The starting design is a 117-residue nanobody that the model cannot place with confidence anywhere on its target, an ABM domain-containing protein from Pseudomonadota. Every structure and every effect on binding here comes from a structure prediction model's assessment of the interface, and nothing is measured. Numbering runs sequentially along each chain, not by an antibody scheme.

The target: MPYVKIMATLLAKPGKAEELETLLFAMAPDCRMEPGNLRWDVWRDQAKADRYILDELYIDNAAAAAHRATPHFKNYLSRIHDLAERTAFVLDPVLVANKNG

The starting nanobody, our first parent sequence: QLQLVESGGGLVQAGGSLRLSCTASGSTFKMGWFRQGPGKEREFVAVITVETGTFYYVDSVKGRFTISRDNAKNTLYLQMNSLKSEDTAVYYCAAIDESPYVRFAYWGKGTRVTVSS

Backbone model:
């Protein structure tokens, strides 16, 4: 059963990094509460401090589609292009280590 | 050490019902059920977010299975109705604690469900 990975790059527009962080931090609890969400984390590029990477994981494609239908995703999408240059990837696993507990 | 203990498995005729339970020894963020049928890989069945009670099911069990939780007893349930032979599997309880980087890291030993025709 392959999980679904989403990664997004967000390069903050000039003067927008604080506002971008505020949006992302406010959004994170809502994303993590989605029952099909397995990870929703924000990373920052060490070499370029205004570039952020979203690291998301969903139980399957239907869960990823449900994420895109949420009010918090729609709010994010309505604001994100004013704050950042966004590129997002929906990814299949090619080689992914999995840990059974 | 978070521990998960399943119970409630057994032999049931097709069309019948069975209720599985899983008691957790500590706090969890999400709890879910997975199953492994004979000769098959383990597959996702259902998950619940503990704080909100929101849930998600694999399509093959929608309308037949209900995931729920008793917060006071720290116990997860799976009510399985209209059982089919393809539901025969070992059912595993699994959990995510509040660790930010761990998917389902905690697993029970499983409880066997056999659906006879």
């Amino acid at each position: 059963m392959p999980y679904v990975k989403i990664m997004a790059t967000l390069l903050a527009k000039p003067g927008k990094a604080e506002e971008l962080e505020t949006l992302l931090f406010a959004m994170a609890p809502d994303c993590r509460m989605e029952p099909g969400n397995l990870r929703w984390d924000v990373w920052r590029d060490q070499a370029k401090a205004d570039r952020y990477i979203l690291d998301e994981l969903y139980i399957d494609n239907a869960a990823a589609a449900a994420h895109r239908a949420t009010p918090h995703f729609k709010n994010y999408l309505s604001r994100i292009h004013d704050l950042a240059e966004r590129t997002a990837f929906v990814l299949d696993p090619v080689l992914v280590a999995n840990k059974n507990g | 050490q978070l521990q998960l203990v399943e119970s409630g498995g057994g032999l049931v005729q097709a069309g019948g019902s069975l209720r599985l339970s899983c008691t957790a020894s500590g706090s969890t963020f999400k709890m879910g059920w997975f199953r492994q049928g004979p000769g098959k890989e383990r597959e996702f069945v259902a998950v619940i977010t503990v704080e909100t009670g929101t849930f998600y099911y694999v399509d093959s069990v929608k309308g037949r299975f209900t995931i729920s939780r008793d917060n006071a007893k720290n116990t997860l349930y799976l009510q399985m109705n209209s059982l089919k032979s393809e539901d025969t599997a070992v059912y595993y309880c699994a959990a995510i604690d509040e660790s930010p980087y761990v998917r389902f890291a905690y697993w029970g030993k499983g409880t066997r469900v056999t659906v006879s025709s």

The first design, T49S in CDR2, is predicted to weaken binding. Serine keeps the hydroxyl and gives up a methyl group, but neither version has a reliable pose, so contacts cannot tell us why.

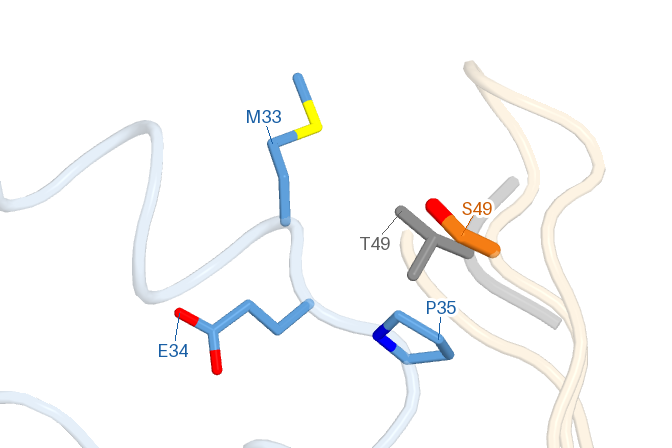
T49S beside target M33, E34 and P35, with the old side chain gray, the new one orange and target residues blue. Dashes in these pictures mark polar contacts in a single prediction; the text counts only contacts that most of the models share.

K30E, in CDR1, is less likely to bind, by the model. It reverses a charge, but the placement is still too uncertain to name a partner.

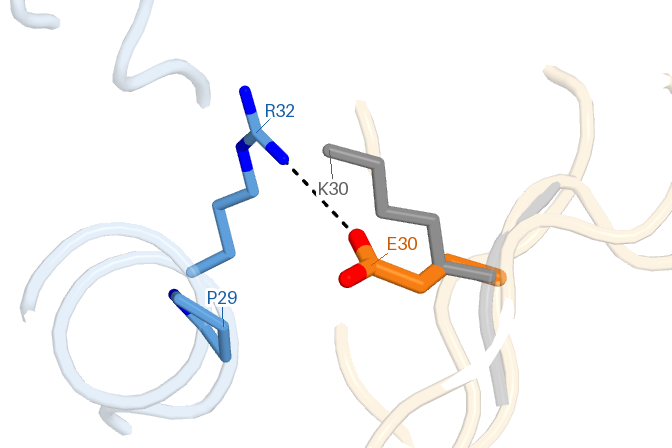
K30E with target P29 and R32, the old binder laid onto the new pose.

T49I scores about level with the parent sequence and is not kept. The isoleucine does settle against target M33 and P35, a plausible home for a nonpolar side chain, yet that brings no advantage.

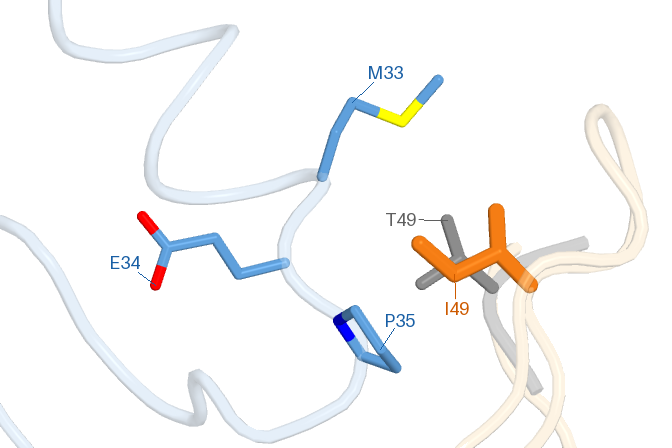
T49I with target M33, E34 and P35.

Y56K, on the strand leaving CDR2, is a predicted loss. An aromatic ring gives way to a flexible cation, with no trustworthy pose to explain the result.

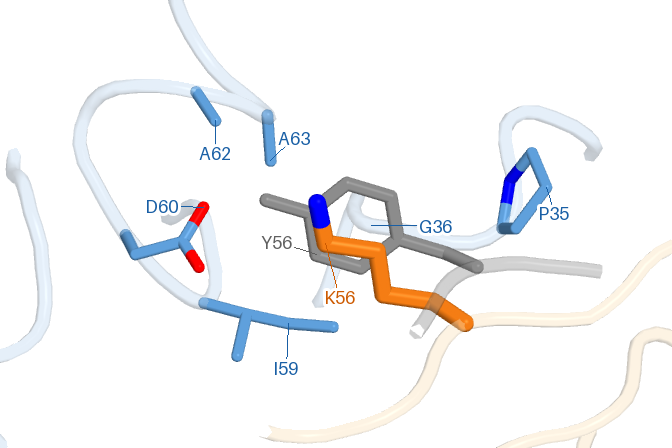
Y56K with target P35, I59, D60 and A63.

T49V is predicted to bind far more tightly and becomes the parent sequence. The nanobody now has a defined pose, with valine resting on target M33, in a helix, and P35, in the following loop. Valine is essentially threonine with a methyl in place of the hydroxyl, so this patch probably prefers a compact, wholly nonpolar partner. Isoleucine reaches the same residues, and its extra carbon may fit less well.

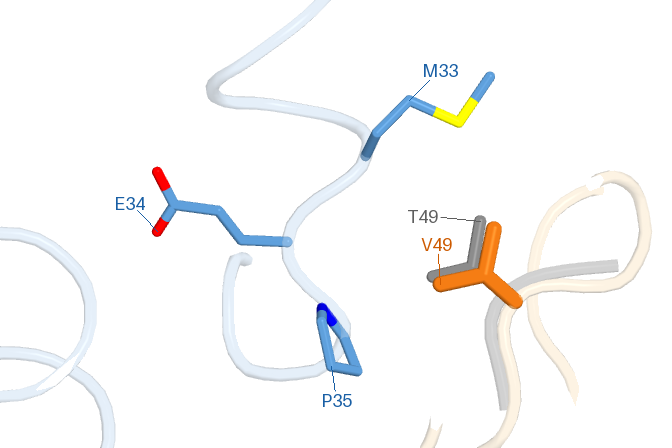
T49V with target M33, E34 and P35.

Combining V47T, at the start of CDR2, with I96L and R103F in CDR3 is inferior by the score. Position 47 trades packing on target P35 and I59 for a hydrogen bond to the P35 backbone, while L96 meets target L38 more fully than isoleucine did. Position 103 leaves target G101 and the like charge of R39 to lie against N98 and K99. Binder P100 gains a backbone hydrogen bond to target R39, and binder E41 loses its salt bridge to target K99. The lost nonpolar packing may matter, but no substitution is isolated.

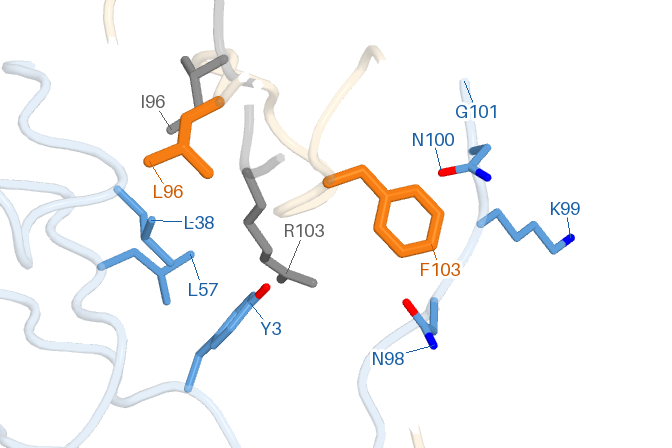
R103F and I96L with target L38, N98, K99 and G101.

S99G, in CDR3, leaves predicted binding about unchanged, and serine stays. Neither residue holds a lasting contact with the target.

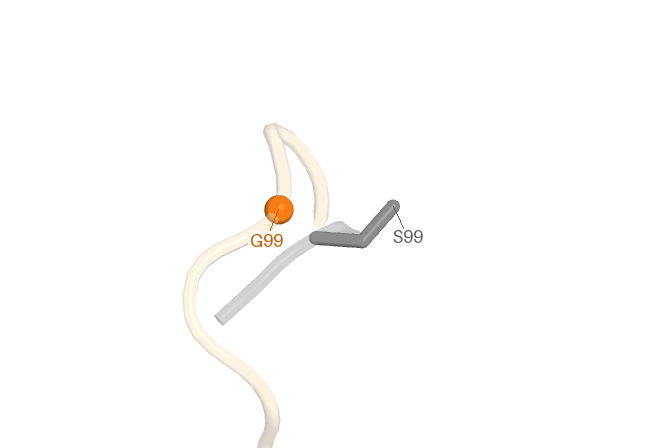
S99G, with no target residue near enough to draw.

F29L, in CDR1, is a large predicted loss. The phenylalanine lies against target R32 and M33, and with leucine the pose becomes unreliable. Hydrophobicity alone seems insufficient; a flat ring may better cover those two long side chains.

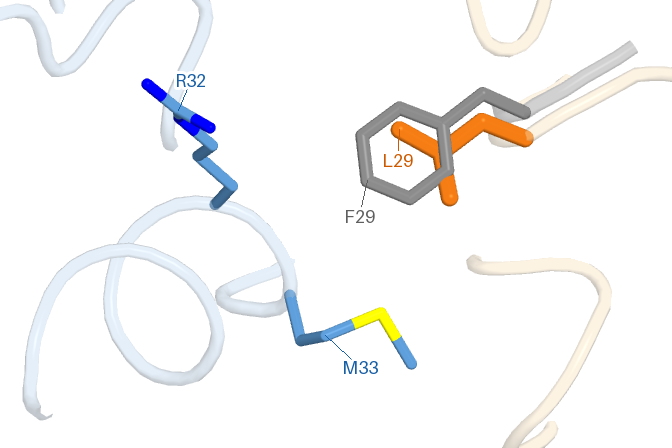
F29L with target R32 and M33.

With V49F the nanobody is far less likely to bind, by the model. Valine's fit on target M33 and P35 gives way to an uncertain placement, suggesting that a ring is too bulky here.

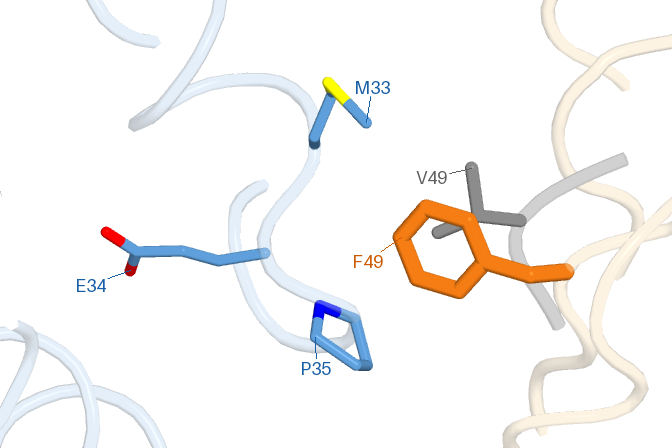
V49F with target M33, E34 and P35.

V49T, E51S and T54S, all in CDR2, together are predicted to weaken binding. T49 still touches target M33 and hydrogen-bonds to its backbone, but lets go of P35. Position 51 only grazes target M33 either way, and position 54 goes from brushing M33 and P35 to resting on P35. The salt bridge from binder E41 to target K99 disappears. Given the earlier single substitution at 49, the returning threonine is the likeliest cause.

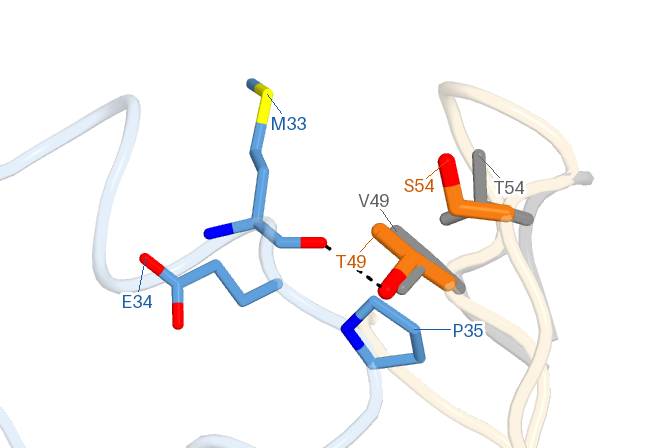
V49T and T54S with target M33, E34 and P35.

R103E is predicted to strengthen binding and joins T49V in the parent sequence. The arginine touched target G101 but sat close to another positive charge, target R39. Glutamate forms a salt bridge with that R39, packs against target L57 and makes a backbone-to-backbone hydrogen bond with target L38, all strand residues. Turning repulsion into attraction plausibly outweighs losing the bridge between binder E41 and target K99.

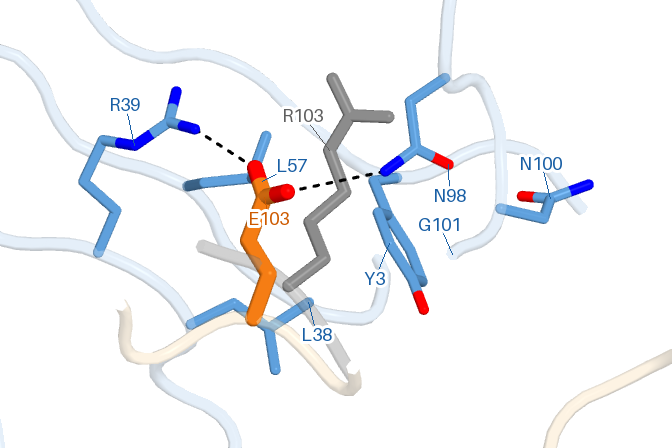
R103E with target L38, R39, L57 and G101.

F55T, in CDR2, makes no clear difference to the score and is dropped. Both side chains merely skim target P35, so the ring apparently contributes little.

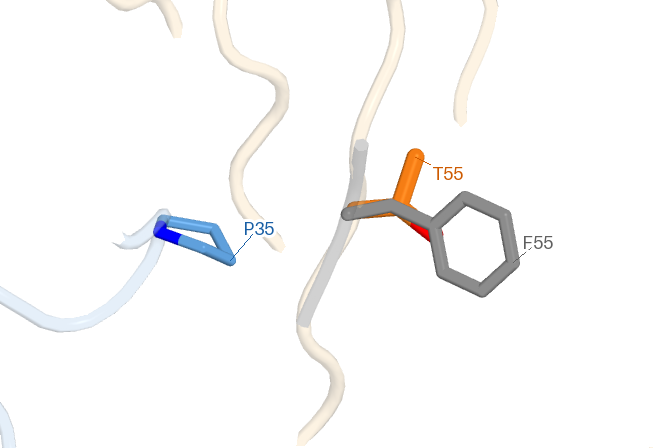
F55T with target P35.

The design carrying E51Y, T54L and I96F is predicted to bind more weakly. L54 and F96 turn glancing contacts into packing on target P35 and L38, respectively, and binder F34 and F104 pick up target Y3 and L57. However, Y51 hardly reaches target M33, which E51 packs against in the current parent sequence. Binder Y56 also loses target A62, and binder E103 loses both target L57 and its salt bridge to R39. The added bulk may shift the nanobody off more valuable contacts.

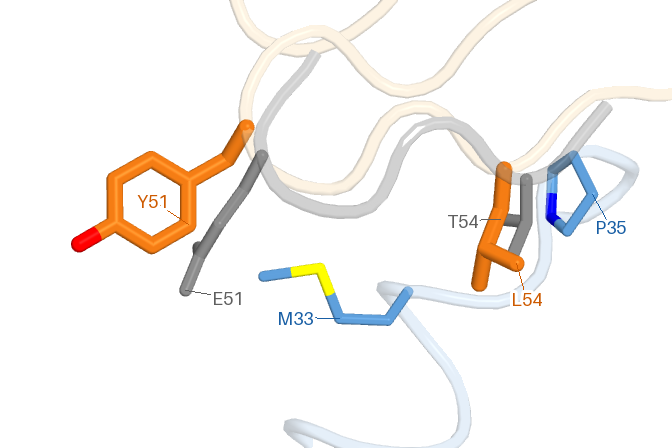
T54L and E51Y with target M33 and P35.

F29T is inferior by the score. The small polar side chain keeps none of the ring's contact with target R32 and M33. Binder V102 now meets target R32, apparently without making up the difference.

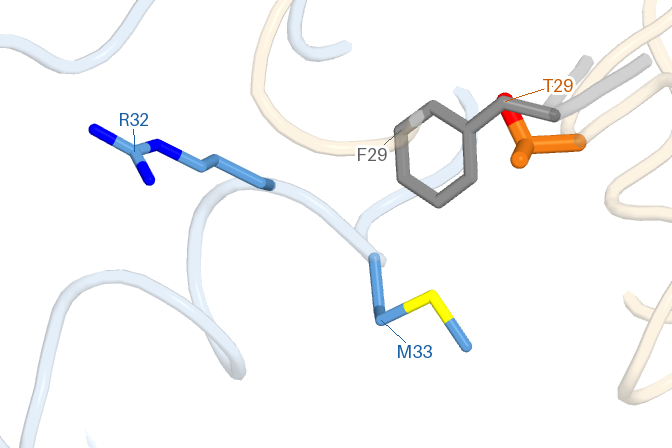
F29T with target R32 and M33.

Together, F29V, K30D and V49A bring a large predicted loss. They shrink two side chains that cover target M33 and remove a lysine that hydrogen-bonds to the backbone of target R32, E34 and N37. Aspartate cannot donate those bonds, and no dependable pose remains. Any of the three could contribute.

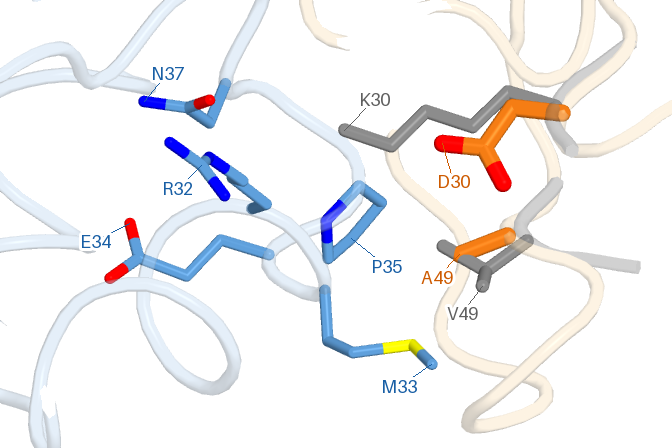
K30D and V49A with target R32, M33, E34, P35 and N37, the variant laid onto the earlier design's pose.

E51S and T54S with P100R, in CDR3, give a predicted gain, and all three enter the parent sequence. S51 eases away from target M33, S54 settles on target P35, and R100, like the proline, has no persistent partner. The new contacts come from neighbouring binder Y101, which hydrogen-bonds to the side chain and backbone of target N37 and packs against L38. Removing proline may let the loop rearrange, although P100R is never tested alone.

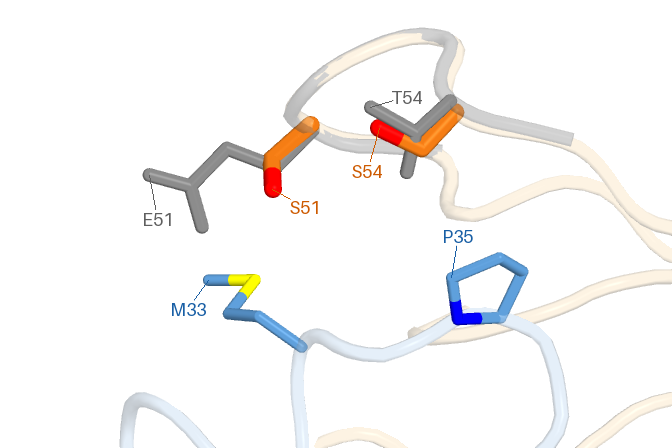
T54S and E51S with target M33 and P35.

F29D is predicted to bind far more weakly. Aspartate gives up the packing on target R32 and M33, despite a charge that might suit the arginine, and binder Y101 loses its hydrogen bonds to target N37 and its contact with L38. The ring may therefore help seat CDR3 as well as CDR1.

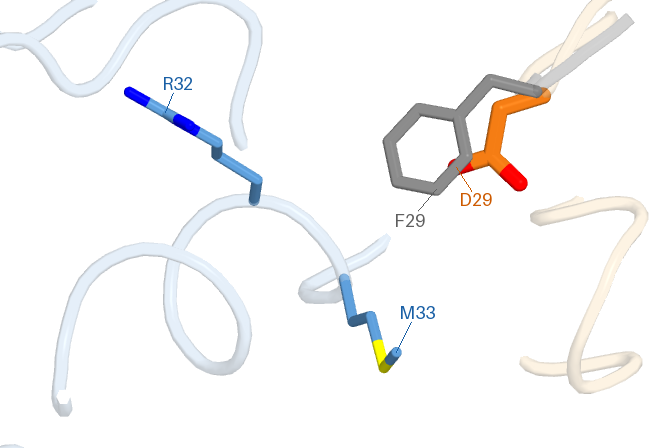
F29D with target R32 and M33.

The best design overall carries T49V, E51S, T54S, P100R and R103E. It has a confidently modelled interface and is predicted to bind far more tightly than the start.

Its sequence: QLQLVESGGGLVQAGGSLRLSCTASGSTFKMGWFRQGPGKEREFVAVIVVSTGSFYYVDSVKGRFTISRDNAKNTLYLQMNSLKSEDTAVYYCAAIDESRYVEFAYWGKGTRVTVSS

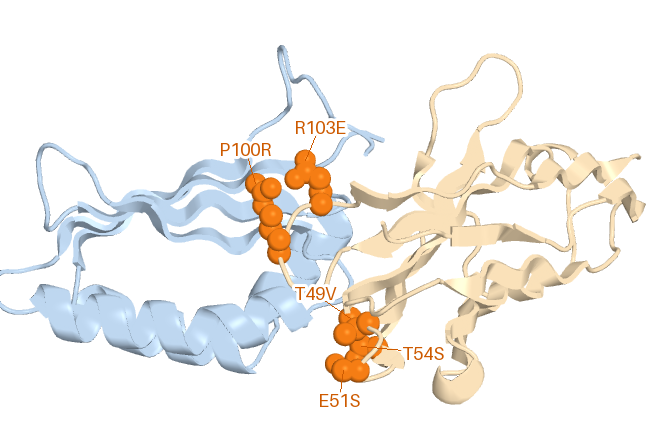
The final complex, target pale blue and binder pale orange, with side chains that differ from the start as orange spheres.

The predictions favor a binder that covers the target from R32 to R39, across helix, loop and strand. They want an aromatic ring at binder position 29, over target R32 and M33; a compact nonpolar valine at binder 49, on target M33 and P35; and an acid at binder 103, opposite target R39. Binder K30 donates hydrogen bonds to the target backbone, and binder Y101 engages target N37 and L38, perhaps helped by the absence of a proline beside it. Binder F44, V47 and Y56 cover target I59, with Y56 also hydrogen-bonding to target D60 and A63, though their individual worth is less well established.

The predictions disfavor leucine, threonine or aspartate at binder 29, a hydroxyl or a large ring at 49, an acid at 30, and a positive charge at 56 or 103. The substitutions tried at 55 and 99 matter little, and enlarging 51, 54 and 96 together is a predicted loss even though it creates new packing.